Substitutions in a nanobody designed against a NIPSNAP domain-containing protein

The target is a NIPSNAP domain-containing protein from Sphingomonadales: MIRKISTTIAAAAFMLTAVPAYSQDAEQARTTYRIEFLKLKAGQQERWIELGEKYFGPATDAAGQKQPDVHYLMSGPWDIMMVMEMPRGMAMLDSHNPPERAAFRAAFEKVAGGKEAAEKLFAEDDAIVTESMVLYSHTHP

The starting nanobody, numbered sequentially along its chain: QVQLVESGGGLVQVGGSLRLSCVVSGSISALSVIGWYRQAPGKRREMVADIWLRLFDNYAGSVKGRFTISRDNAKKTSYLQMNNVKPEDTGVYYCRLDDDDDYWGQGTQVTVSS

A model of the two together, with the target as the first chain:
Amino acid sequence: MIRKISTTIAAAAFMLTAVPAYSQDAEQARTTYRIEFLKLKAGQQERWIELGEKYFGPATDAAGQKQPDVHYLMSGPWDIMMVMEMPRGMAMLDSHNPPERAAFRAAFEKVAGGKEAAEKLFAEDDAIVTESMVLYSHTHP
Amino acid sequence: QVQLVESGGGLVQVGGSLRLSCVVSGSISALSVIGWYRQAPGKRREMVADIWLRLFDNYAGSVKGRFTISRDNAKKTSYLQMNNVKPEDTGVYYCRLDDDDDYWGQGTQVTVSS
């Protein structure tokens, strides 16, 4: 058994211990979520899913952001519930033109094939989504 | 051309709620940013909230957690839901549409009473 890899183990162990400020705060801190409920235009659920799979999902990934957990609701007045983790918590809402918005916009324009194509896809999504509601939540660790 | 008309202002008691509406006449781009700004007497106009698409809503620190902005492009309308209002929220509230050009509404007065 060789303990020669102490530099690599120490570096890994240091990274594990050095991350604790981040990870301890995350473990002790509440996780914040943005929850969006949607009503969809009748007959448009398959198209809405397609927009997500072809454009919104890939753009989210390209922006370095986590895709929402999507729930297809089986009861109540809403069709869709999307739960999106907010890794910077409510601070993500503080600034005019936050970096997450800029990154997603740039990524979506590339995925769509330009600004005009992006505008048409956003307009289509907006026409499909007839009503929405947003809530903010947190969990207790 | 593009015109913005705010409504829903008025007198509201401390801790109460009020919902402002901004109706846009003319064409509205899905890429536009709609915002709400306010101006108290003797103060500069300040941003309250803005929203791009349905996805990216942002708030001034003083209203975060109490106010919610939304938009409905089919109705060409933005809403500002004001909850748990405070005396500091008193002022004229303006709707702004930031597209290729910058458009402002006439404002609606909100007065928070004792």

All structures and binding outcomes here are computed, not measured.

The first variant is S29R/L55E. The nanobody's S29, in CDR1, hydrogen-bonds to target E119, while L55, in CDR2, only grazes target R34 and E36. Predicted binding is sharply reduced, and no reliable complex emerges. Losing the hydrogen bond or putting a negative charge near E36 could be responsible, but the two substitutions can't be separated.

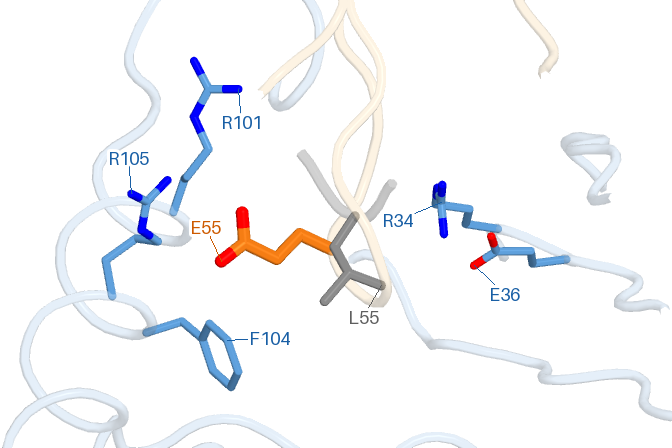
L55E near target R34, E36 and F104, with the old side chain gray, the new one orange and target residues blue. The close-ups each come from a single predicted structure, whose polar contacts are dashed; the text goes by what most predictions agree on, which may be fewer bonds.

Still on the starting design, D50Y replaces a CDR2 aspartate that forms a salt bridge with target R101. This greatly reduces predicted binding, leaving the nanobody's placement uncertain. Tyrosine is neutral and much larger, so it probably both gives up the charge pairing and crowds the site.

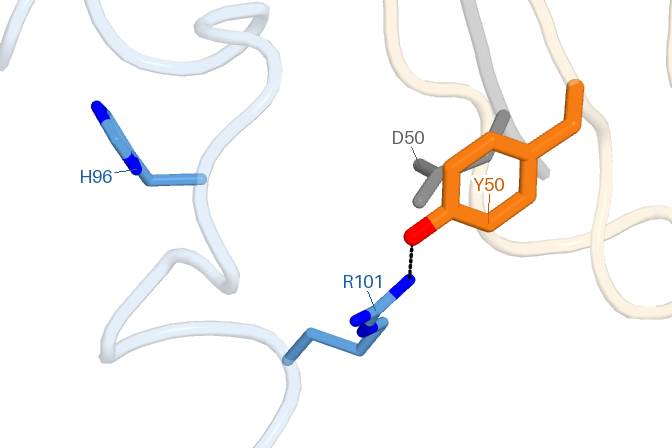
D50Y beside target H96 and R101.

W52L/R54K changes two CDR2 residues. W52 lies against target R101, R105 and F122. R54 forms salt bridges with target E36 and D125, touches V129 and makes a backbone hydrogen bond to R34. Predicted binding is heavily reduced, with no trustworthy pose. Leucine lacks tryptophan's broad face, and lysine keeps the charge without arginine's forked hydrogen-bonding tip, so either might be the cause.

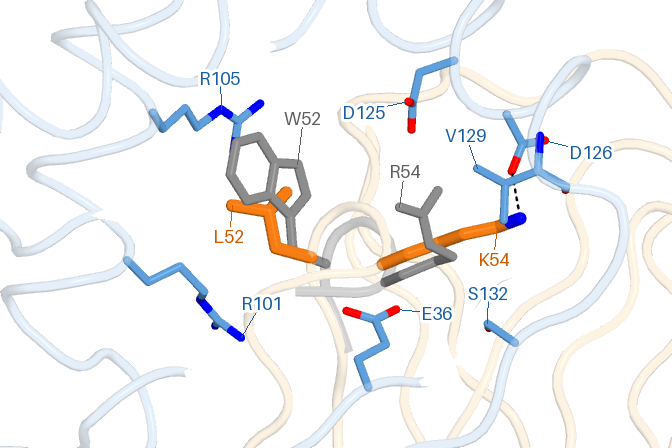
W52L and R54K among target E36, R101, R105 and D125.

D57E lengthens a CDR2 acid that pairs with target R34 and hydrogen-bonds to Y136. Predicted binding is essentially unchanged. Glutamate keeps both interactions, and the nanobody's F56 adds a backbone hydrogen bond to target R101. The carboxylate seems to matter more than its reach. The parent keeps aspartate.

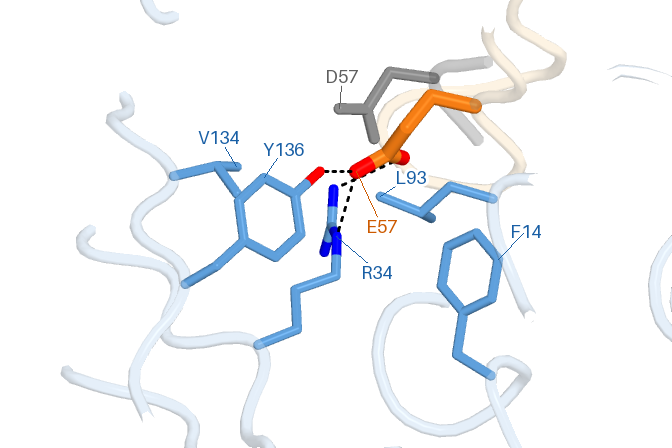
D57E with target R34, V134 and Y136.

S32Y alters a CDR1 serine that has no steady contact with the target. The substitution leaves predicted binding about the same. Tyrosine finds no lasting partner either, which probably explains the indifference, and framework K64 loses a contact with target M90 at no evident cost.

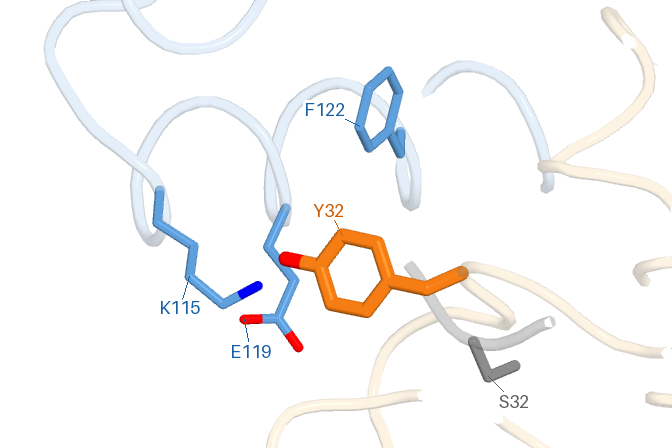
S32Y near target K115, E119 and F122.

L55W/D57E enlarges the leucine that skims target R34 and E36, and again extends the acid bonded to R34 and Y136. Predicted binding is effectively unchanged. W55 reaches the target's F56, and E57 preserves the aspartate's interactions. Since D57E alone is neutral, the tryptophan appears to be accommodated without adding much.

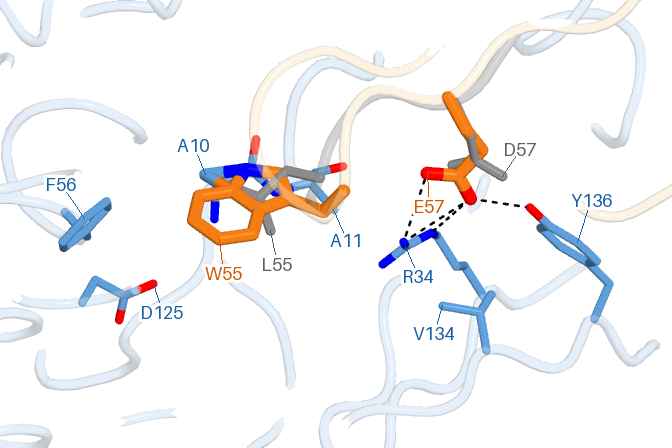
L55W and D57E with target R34, F56, D125 and Y136.

A30S/D57E combines the same acid swap with a change to CDR1's A30, which rests against target F122 and A123. There is no real change in predicted binding. S30 stays on F122 and trades the A123 contact for a hydrogen bond to the backbone of target E119, perhaps an even exchange. E57 behaves as before, and the nanobody's K64 leaves target M90. The starting design remains the parent.

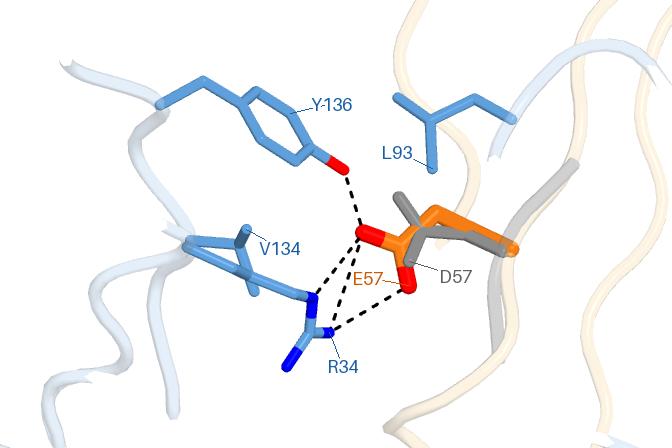
D57E with target R34, L93 and Y136.

F56T removes a CDR2 ring that nestles against target E100, R101 and F104. Predicted binding is strongly reduced, and the complex can't be modelled with confidence. A short, polar threonine probably cannot cover F104 and the aliphatic stretches of the two charged side chains.

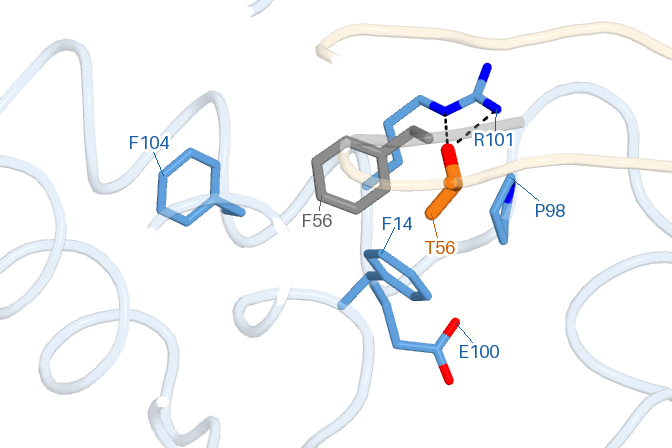
F56T beside target E100, R101 and F104.

L53S shrinks a CDR2 leucine that contacts target F122. Predicted binding is greatly improved. Serine still touches F122, and the gains appear elsewhere: the nanobody's L55 now meets F122, L31 reaches target A118, and N58 hydrogen-bonds to the backbone of target M92, although K64 loses its side-on contact with M90. A smaller residue may let the loops settle more closely against the target. This variant becomes the parent.

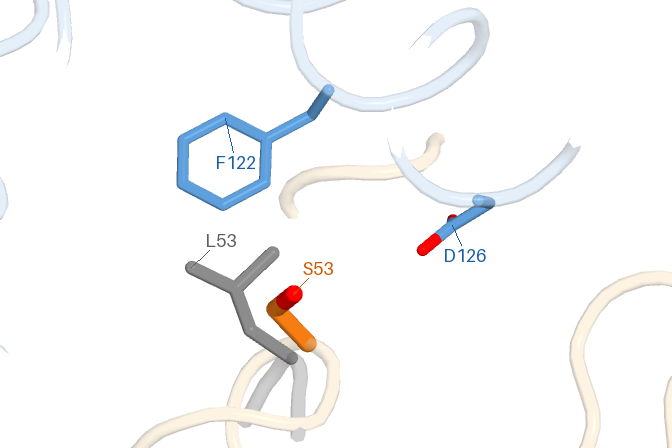
L53S next to target F122 and D126.

D50Y is tried on this new parent, again replacing the partner of target R101. Once more predicted binding is drastically reduced and no dependable pose forms. Getting the same result in both backgrounds suggests that this spot needs a compact acid.

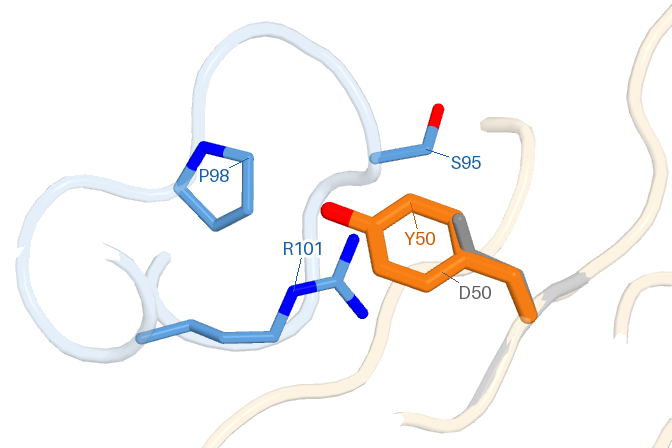
D50Y, laid onto the parent's pose, near target S95, P98 and R101.

L55F/N58Y puts two aromatics into CDR2. In the parent, L55 touches the target's F56, F104 and F122. N58 hydrogen-bonds to target R101 and the backbone of M92 and D94, and lies against S95 and P98. Predicted binding is reduced. F55 keeps target F56 and F122 but loses F104, while Y58 leans on L93, S95, P98 and R101 without the hydrogen bonds. Either loss could contribute, and an added contact between framework K64 and target D94 doesn't compensate.

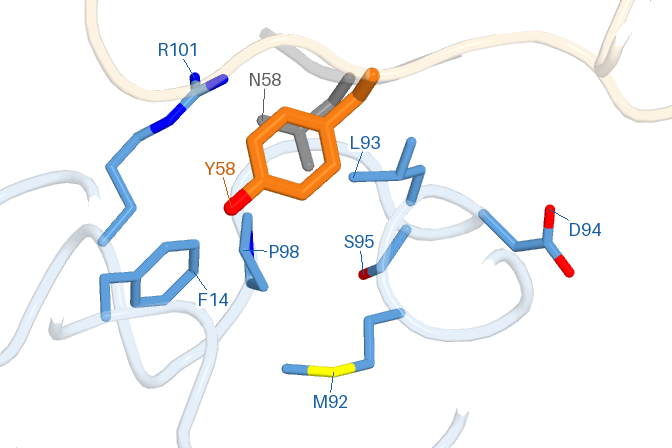
N58Y among target M92, D94, P98 and R101.

N58G on its own strips away the amide that bonds to target M92, D94 and R101. This reduces predicted binding. Glycine only brushes target L93 and S95, and the nanobody's K64 loses its hydrogen bond to the backbone of target M90. Asparagine, which can both donate and accept hydrogen bonds, likely fastens CDR2 to this target loop.

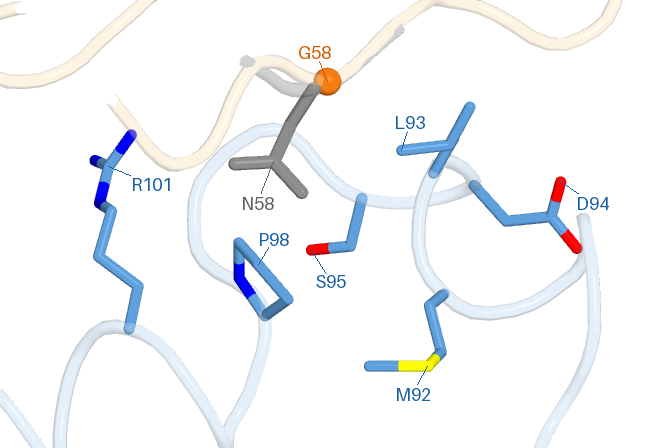
N58G with target M92, L93, D94 and R101.

D57P replaces the acid engaged with target R34 and Y136. Predicted binding is severely reduced, with no well-defined complex. Unlike glutamate, proline offers no carboxylate, and its ring restricts the backbone, so it may distort the loop as well as break those interactions.

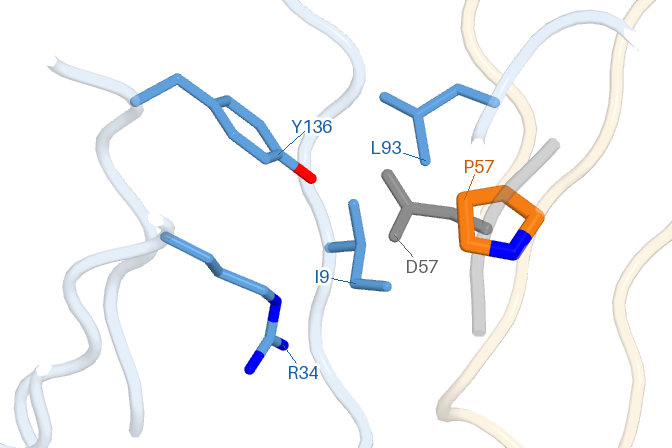
D57P beside target R34 and Y136.

F56A cuts the nanobody's ring against target E100, R101 and F104 down to a methyl group. The result is much reduced predicted binding. Alanine retains only R101 of those partners, though framework K64 regains its contact with target M90. Together with F56T, this suggests that the position needs hydrophobic bulk.

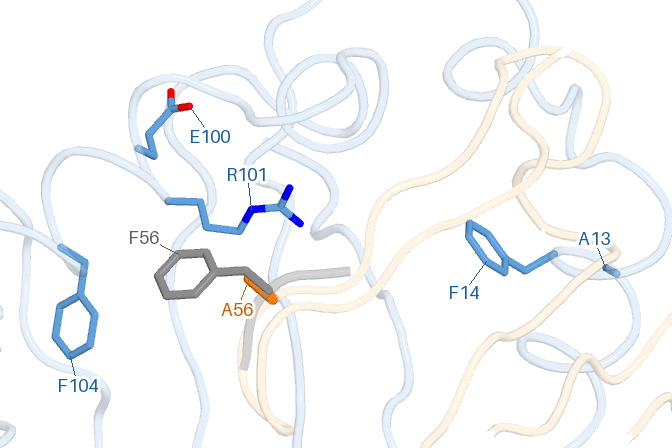
F56A with target E100, R101 and F104.

S53F/N58Y enlarges the serine next to target F122 and replaces the asparagine bonded to M92, D94 and R101. Predicted binding is reduced. F53 spreads over the target's F56, F122, D125 and D126, and the nanobody's F56 gains a backbone hydrogen bond to R101. However, L31 loses target A118 and L55 loses F122, both contacts that arrived with L53S. Y58 again makes contact without hydrogen bonds. Bulk at 53 may hold the loops away, but N58Y could also explain the decline.

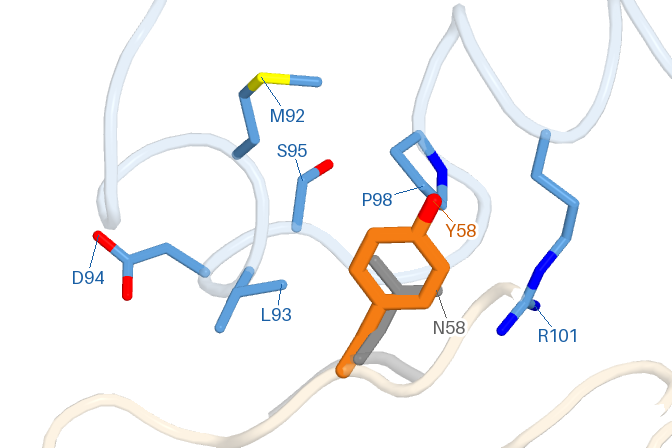
N58Y near target L93, D94, P98 and R101.

S29P/L31M changes CDR1, where S29 hydrogen-bonds to target E119 and L31 touches A118, E119 and F122. Predicted binding is improved. Proline only skims E119, but A30 and M31 both make backbone hydrogen bonds to it, and methionine keeps leucine's partners while extending to target E109. Proline may shape the loop and methionine may fit the helical surface better, though neither is tested alone. Both substitutions are kept.

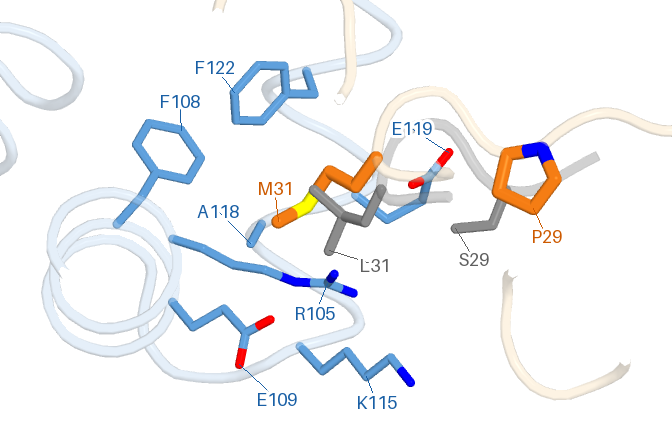
S29P and L31M with target E109, A118, E119 and F122.

The best design overall is S29P/L31M/L53S. Its predicted binding is greatly improved over the start, with moderate confidence in the modelled interface. Its sequence is: QVQLVESGGGLVQVGGSLRLSCVVSGSIPAMSVIGWYRQAPGKRREMVADIWSRLFDNYAGSVKGRFTISRDNAKKTSYLQMNNVKPEDTGVYYCRLDDDDDYWGQGTQVTVSS

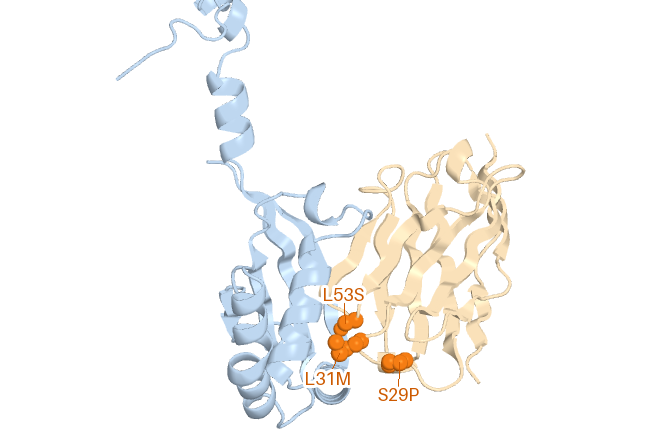
The whole final complex, with the target pale blue, the nanobody pale orange and side chains that differ from the start as orange spheres.

For this target, the predictions favor an interface carried mainly by CDR2. They call for aspartate at nanobody position 50 facing target R101, either acid at 57 facing R34 and Y136, and a large hydrophobic ring at 56 against E100, R101 and F104. Asparagine suits 58, where it bonds to the target's loop backbone, and small serine does better than leucine at 53. W52 and R54 are worth retaining, though they are only tested together. In CDR1, the favored pairing is proline at 29 with methionine at 31, along the target helix bearing E119 and F122.

The predictions argue against tyrosine at 50, small residues at 56, proline at 57, glycine at 58 and the S29R/L55E combination. Tyrosine at 58 is suspect, since both variants carrying it fare worse, and extra aromatic bulk at 32 or 55 brings no predicted gain.